The target is acetolactate synthase from Rhodobacterales.

Target sequence: MTIRLSALALLLPGLGVSASAGLSPALAEDLAVPSGQPVRFLERLTDRPATGPTARFRFVAPDLAAMLDRLGYAQVEADLSYLCESYALPRLGEPRPSLVVISLSAEPTEFADPAPEVAQVFEAYRPVETGCEWEAF

Starting binder: MRKVEVELDEELIEKMRELARRAEARGLSTAEVYYRLEEEPGTEIFLVVQYRREGDKAVFKAIILTKEVDEDGEEEYYSRLAARVENIQ

Here is the predicted structure of the unmutated complex.
């Protein structure tokens, strides 16, 4: 008897226990992004600036520097936009945040590292009905 | 809300310049760095300096980020923009 289930349930909650609550630090498997670079989810945070809640989704992309050099920032930003639409939007709860920030870093970092020497990029997006609209910095 | 004030002075401008210089040396169009301003039981406050290259324009933000942890261990983050500057030389 095969035991291969679970290929399909990513829609919404309905999974028994959120077992992740106690075990989180493990990096997820690689996510598919347009550039083809490996990307793994690191963590999610929520800030509460005066303008409204901001959901920050942090990812590790070990090849980030090479992608920037080979493909340029526009292609790397396409990966960020894709992650907003494909990863962050489905995971936003209610009430929806005013802003979504997607970041890539070449190595796992702690959010509050005062002087990270790690390559990182980020972009902000406004979640709208049709996707993620880029928010001017 | 706790008030921590950060002034746009020569020290902050130099942090912005250094961030931009390091980001550009690595080929990055965006970068950020965190500085811890305060640490008390259950509360940490950071200055976050952010950089973005927008064509010919370099844009910087200084953000005050407050992390609070309640009695149940739940983390909450609050942020506000302290400064936004363009084209520092």
């Amino acid at each position: 008897m095969t035991i291969r289930l679970s290929a399909l349930a990513l829609l919404l909650p309905g999974l028994g226990v959120s077992a992740s609550a106690g075990l989180s630090p493990a990096l997820a498997e690689d996510l598919a992004v347009p550039s083809g670079q490996p990307v793994r989810f690191l963590e999610r945070l929520t800030d509460r600036p005066a303008t409204g809640p901001t959901a920050r989704f942090r990812f590790v992309a070990p090849d980030l520097a090479a992608m920037l050099d080979r493909l340029g920032y526009a292609q790397v930003e396409a990966d960020l936009s894709y992650l907003c639409e494909s990863y962050a939007l489905p995971r936003l709860g209610e009430p929806r945040p005013s802003l979504v920030v997607i970041s890539l870093s070449a190595e796992p970092t702690e959010f509050a590292d005062p002087a990270p020497e790690v390559a990182q990029v980020f972009e902000a997006y406004r979640p709208v009905e049709t996707g993620c609209e880029w928010e001017a910095f | 809300m706790r008030k921590v004030e950060v002034e746009l002075d020569e020290e902050l401008i130099e942090k912005m310049r250094e961030l931009a210089r390091r980001a550009e040396a690595r080929g990055l169009s965006t970068a950020e760095v965190y500085y811890r301003l305060e640490e008390e039981p259950g509360t940490e406050i950071f200055l976050v300096v952010q950089y973005r290259r927008e064509g010919d324009k370099a844009v910087f933000k200084a953000i005050i980020l407050t992390k609070e942890v309640d009695e149940d261990g739940e983390e909450e983050y609050y942020s506000r923009l302290a400064a936004r500057v363009e084209n520092i030389q």

All structures and binding effects here are computed rather than measured, and would need experiments to confirm them.

Q: Binder Arg26 forms a salt bridge with target Glu117, binder Tyr34 rests against target Phe111 and Ala112, and binder Tyr35 makes no lasting contact. Would you keep the p.Arg26Asn/p.Tyr34Gln/p.Tyr35Gln variant or drop it?

A: Drop it; predicted binding suffers, and the starting binder remains the working design. No reliable bound structure emerges. Losing both a charge pair and aromatic packing may be responsible.

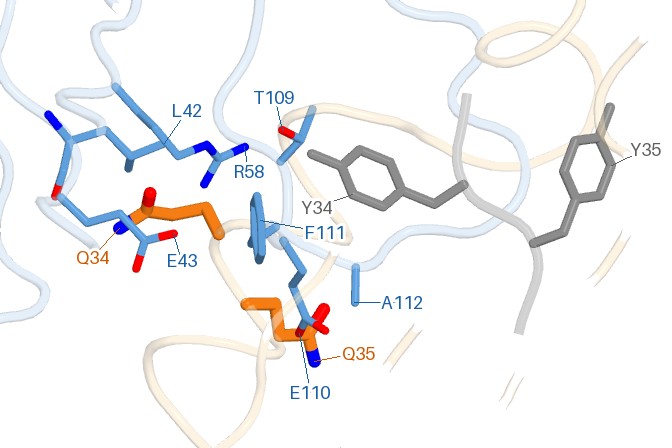
Mutations p.Tyr34Gln/p.Tyr35Gln near target Phe111 and Ala112, with old side chains gray, new ones orange and target residues blue. These views use one predicted model apiece and draw its polar contacts as dashes; the description keeps to bonds found in a majority of the models.

Q: Arg52, on the binder's second strand, pairs with target Glu123 and lies against target Trp134 and Phe137. Which direction does predicted affinity move with p.Arg52Gln?

A: Downward, and the binder's placement becomes uncertain. Shorter, neutral glutamine cannot form the salt bridge and probably covers less of the aromatic rings.

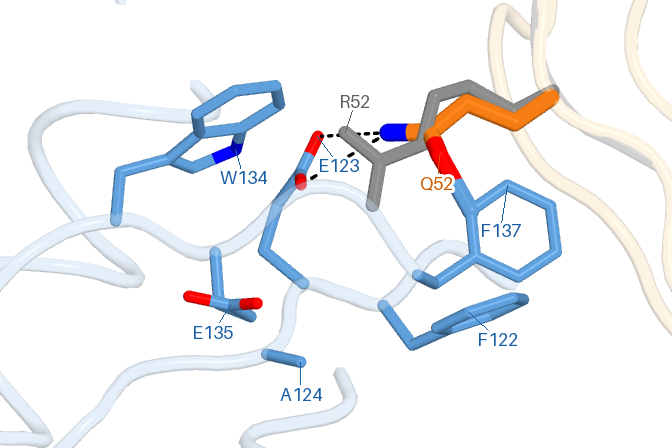
Mutation p.Arg52Gln near target Glu123, Trp134 and Phe137.

Q: Binder Arg26 pairs with target Glu117, binder Leu28 contacts target Leu68 and Ala119, and binder Glu76 grazes target Arg48. Is p.Arg26Leu/p.Leu28Tyr/p.Glu76Asp predicted to hold onto the target as well as the working design?

A: No, less well, with no dependable structure. The lost charge or a crowded loop could explain this, but the effects cannot be separated.

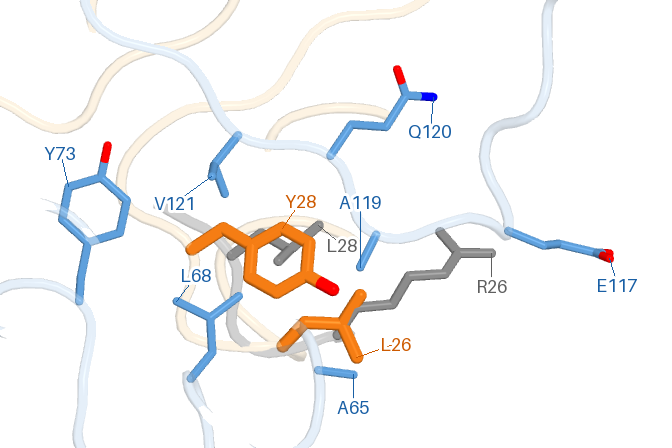
Mutations p.Arg26Leu/p.Leu28Tyr near target Leu68, Glu117 and Ala119.

Q: Val33, on the binder's first strand, touches target Pro116. Would you keep p.Val33Tyr or drop it?

A: Either way; predicted binding hardly shifts, and valine stays. Tyrosine also touches that proline, apparently gaining nothing from its size, while binder Tyr77 loses a backbone hydrogen bond to target Thr46.

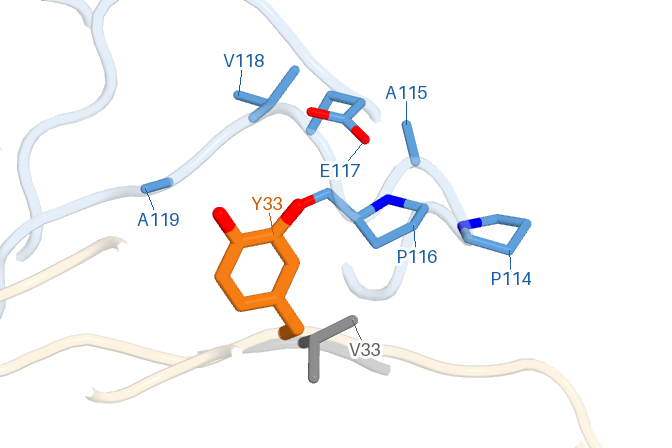
Mutation p.Val33Tyr beside target Pro116.

Q: Tyr77, on the binder's fourth strand, contacts target Leu45, Thr46, Asp47 and Phe111, and shares backbone hydrogen bonds with target Thr46 and Arg48. Which way does computed affinity move with p.Tyr77His?

A: Downward, leaving the complex poorly defined. Histidine offers the same backbone groups, so its smaller, more polar ring is the likely problem.

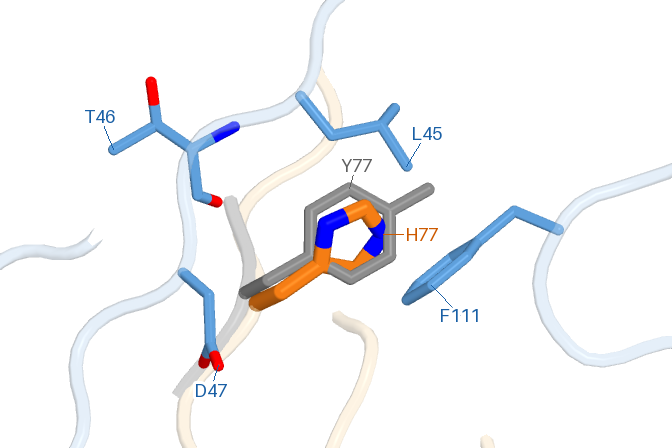
Mutation p.Tyr77His near target Leu45, Thr46, Asp47 and Phe111.

Q: Glu32, on the binder's first strand, leans against target Phe122. Is p.Glu32Tyr expected to hold on as well?

A: No, less well, and it finds no convincing placement. Pairing two aromatic rings sounds attractive, but this site may need the negative charge or lack room for tyrosine.

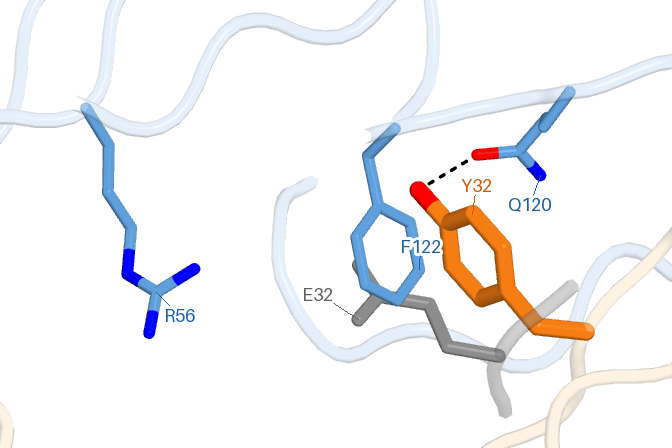
Mutation p.Glu32Tyr near target Arg56, Gln120 and Phe122.

Q: Binder Phe46 meets target Ala112, binder Tyr78 lies along target Arg48, and binder Ser79 brushes target Asp47 through Ala50. Would you keep p.Phe46Leu/p.Tyr78Phe/p.Ser79Tyr or drop it?

A: Drop it; predicted binding suffers, and the new contacts are uncertain. Reduced packing at binder position 46, the missing hydroxyl at 78 or added bulk at 79 could each contribute.

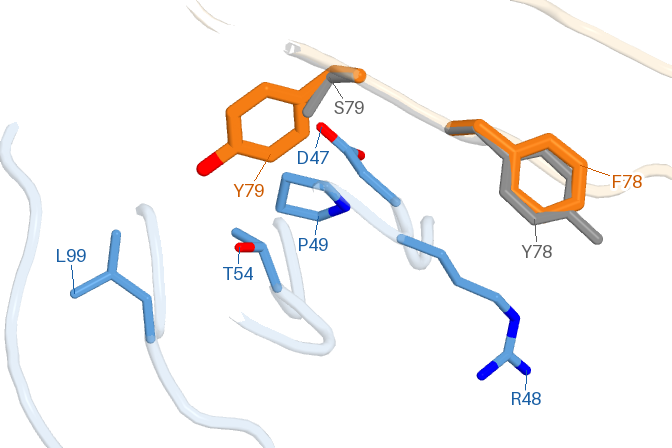
Mutations p.Tyr78Phe/p.Ser79Tyr overlaid on the working design's structure, near target Asp47, Arg48 and Pro49.

Q: Ser79, on the binder's fourth strand, only skims target Asp47 through Ala50. Where does predicted affinity go with p.Ser79Tyr alone?

A: Downward, again without a reliable structure. This mutation is harmful by itself, probably because the ring crowds the target. That does not show whether its earlier companions are harmless.

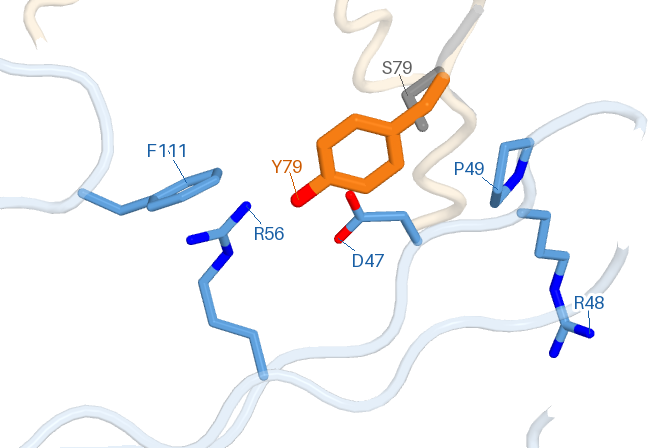
Mutation p.Ser79Tyr overlaid on the working design's structure, near target Asp47, Pro49 and Arg56.

Q: Binder Val33 rests on target Pro116. Does the modelled p.Val33Ala variant still hold on as well?

A: Yes, about as well, though the working design retains valine. Alanine makes no lasting contact, and the backbone bond between binder Tyr77 and target Thr46 disappears. Neither that bond nor the proline contact seems to matter much.

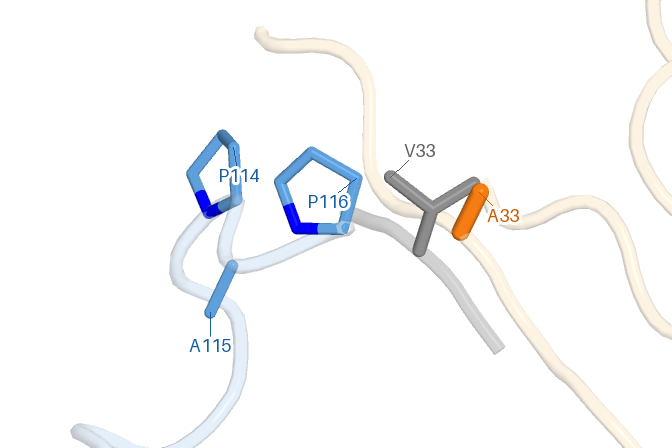
Mutation p.Val33Ala near target Pro114, Ala115 and Pro116.

Q: Glu54, on the binder's second strand, just reaches target Phe137. Would you keep p.Glu54Asp or drop it?

A: Drop it; computed binding suffers, and no clear bound arrangement emerges. Aspartate keeps the charge but is one carbon shorter, so reach may matter, although the faint original contact explains little.

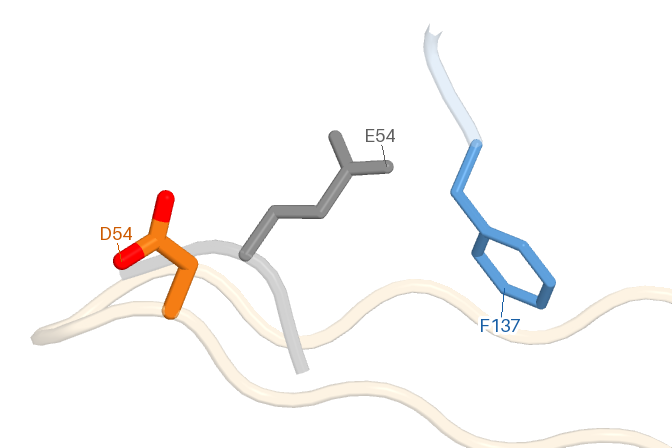
Mutation p.Glu54Asp beside target Phe137.

Q: Ser29, in the loop before the binder's first strand, sits against target Tyr73. Which direction does predicted affinity move with p.Ser29Gly?

A: Sharply upward, and this variant becomes the working design. Glycine only grazes that tyrosine. Binder Arg22 loses its salt bridge to target Glu117, and binder Val33 and Tyr34 lose contact with target Pro116 and Phe111, respectively.

These losses do not explain the gain. Glycine allows backbone angles that other residues disfavor, so it may let the neighboring strands settle more comfortably against the target.

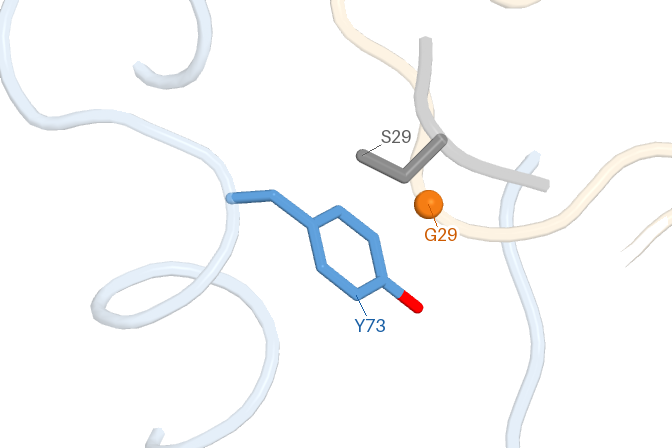
Mutation p.Ser29Gly beside target Tyr73.

Q: Binder Gln50 contacts target Phe122 and Phe137, binder Lys61 also meets the latter, and binder Ser79 now hydrogen-bonds to target Asp47. Would you keep p.Gln50Ile/p.Lys61Phe/p.Ser79Tyr or drop it?

A: Drop it; predicted binding suffers badly, with no trustworthy structure. Tyrosine at binder position 79 is a suspect, since it hurts the starting design and here removes a hydrogen-bonding serine. The other mutations are not tested separately.

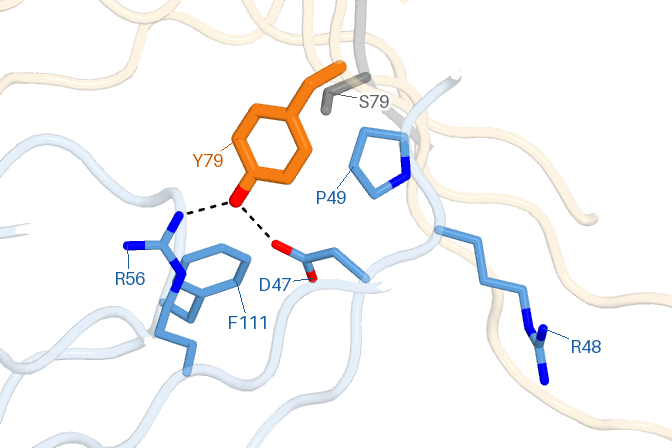
Mutation p.Ser79Tyr near target Asp47, Arg48 and Pro49.

Q: Binder Thr30 hydrogen-bonds to target Tyr73, and binder Ser79 to target Asp47. Binder Thr30 and Arg84 also rest against target Phe122 and Phe137, respectively, bonding to their backbones. Is p.Thr30Ser/p.Ser79Asp/p.Arg84Leu predicted to hold on as well?

A: No, far less well. Binder Ser30 preserves threonine's contacts, but binder Asp79, while touching target Pro49, brings a like charge near target Asp47. Binder Leu84 scarcely reaches target Phe137. Elsewhere, binder Glu54 gains contact with target Ala136, and binder Leu65 leaves target Phe111. Repulsion and lost hydrogen bonds are plausible causes, though neither is isolated.

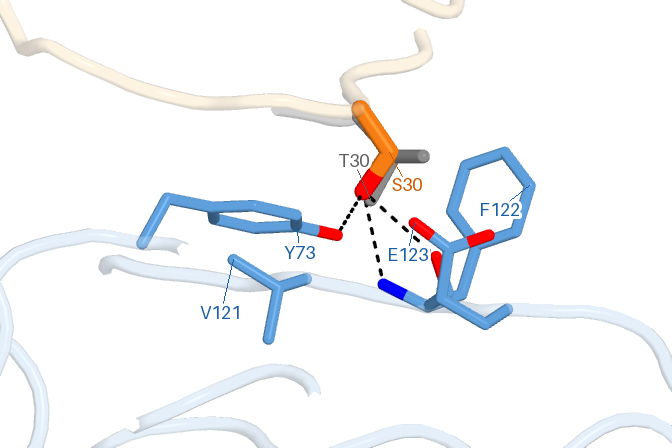
Mutation p.Thr30Ser near target Tyr73 and Phe122.

Q: Binder Arg52 still bridges to target Glu123 and lies against target Trp134 and Phe137. Which way does computed affinity move with p.Arg52Lys?

A: Steeply downward. Lysine keeps the same partners, so the contacts do not explain the drop. With glutamine also doing worse, arginine's flat, charged guanidinium group may be what suits this site.

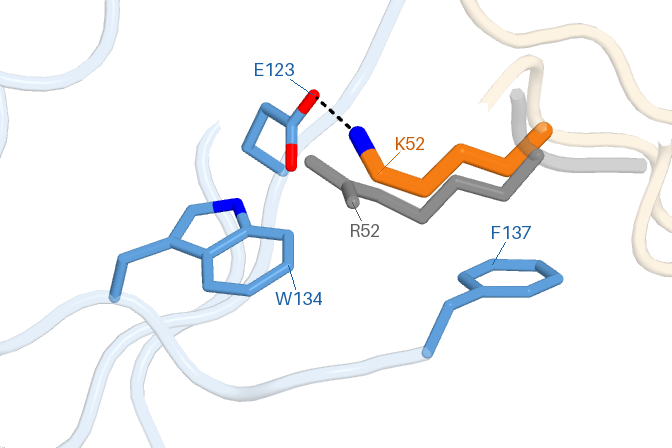
Mutation p.Arg52Lys near target Glu123, Trp134 and Phe137.

Q: Binder Glu32 still touches target Phe122. Would you keep p.Glu32Arg or drop it?

A: Drop it; predicted binding suffers greatly, and the binder's position is unresolved. Both arginine and tyrosine add bulk and remove the negative charge, so either property could matter.

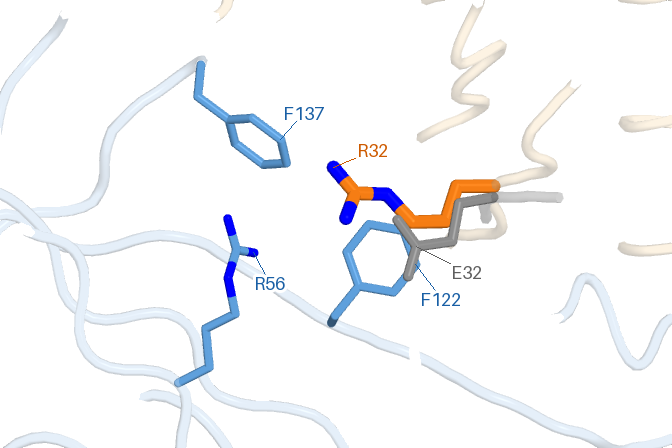
Mutation p.Glu32Arg near target Arg56, Phe122 and Phe137.

Q: Binder Leu28 contacts target Leu68 and Val121, binder Tyr34 touches target Ala112, and binder Glu54 hydrogen-bonds to the backbone of target Phe137. Is p.Leu28Ala/p.Tyr34Phe/p.Glu54Gln expected to hold on as well?

A: Yes, and even better, so all three mutations join the working design. Binder Ala28 only brushes target Leu68, Tyr73 and Val121, while binder Phe34 meets both target Phe111 and Ala112. Binder Gln54 keeps the hydrogen bond and adds contact with target Trp134.

Elsewhere, binder Arg26 gains a hydrogen bond to the backbone of target Pro116 and contact with target Ala119, and the backbone of binder Ser79 bonds to target Asp47. Better packing against the target's aromatic rings may help, but no single mutation can take the credit.

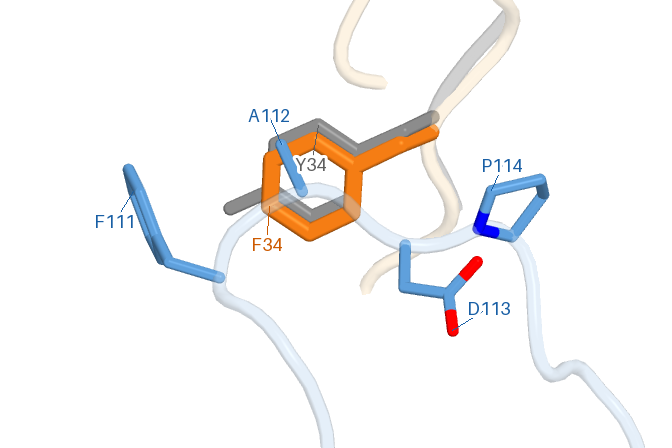
Mutation p.Tyr34Phe near target Phe111 and Ala112.

Q: Leu65, on the binder's third strand, rests against target Phe111. Where does predicted affinity go with p.Leu65Asn?

A: Downward, so leucine stays. Asparagine loses the ring contact and only skims target Asp47, suggesting that this spot needs a hydrophobic side chain.

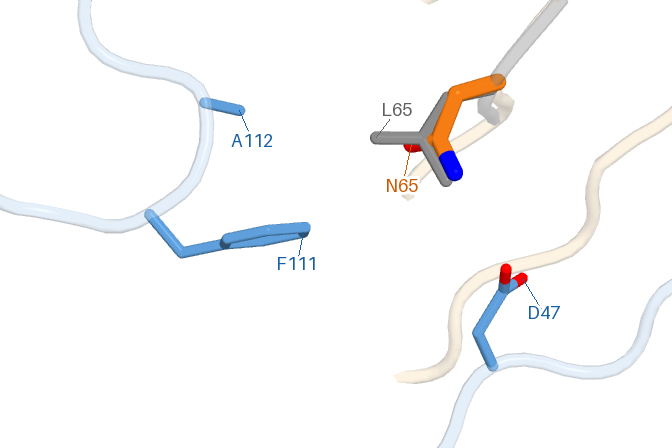
Mutation p.Leu65Asn near target Asp47, Phe111 and Ala112.

The best design overall carries p.Leu28Ala/p.Ser29Gly/p.Tyr34Phe/p.Glu54Gln and is predicted to bind far better than the start.

Final binder: MRKVEVELDEELIEKMRELARRAEARGAGTAEVFYRLEEEPGTEIFLVVQYRRQGDKAVFKAIILTKEVDEDGEEEYYSRLAARVENIQ

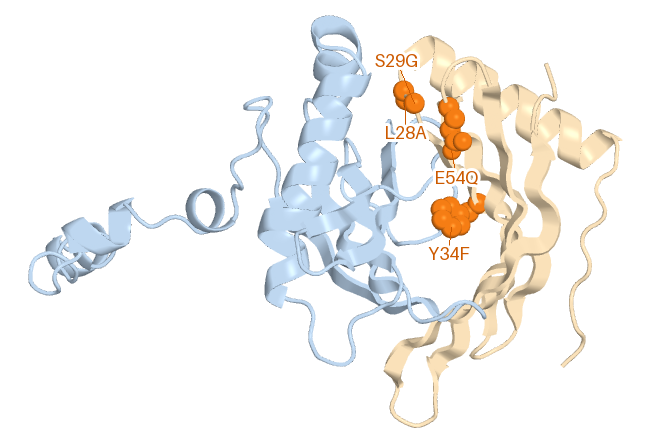
The final complex, with the target pale blue, the binder pale orange and side chains that differ from the start as orange spheres.

The predictions favor a binder that covers two aromatic regions of the target. Around target Phe111, they favor hydrophobic and aromatic side chains: binder Leu65 and Tyr77, accompanied by Phe34 and Phe46. Around target Phe122, Trp134 and Phe137, they favor binder Glu32 and Arg52, the latter forming salt bridges with target Glu77 and Glu123 in the final model. Binder Gln50 and Lys61 add packing, while binder Arg26, Thr30, Gln54, Ser79 and Arg84 supply hydrogen bonds across the interface.

On the binder, glycine at 29 gives the clearest predicted gain, alanine at 28 is accommodated, and position 33 accepts small or large side chains. The predictions argue against lysine or glutamine at 52, tyrosine or arginine at 32, aspartate at 54, asparagine at 65, histidine at 77, and bulk or possibly negative charge at 79.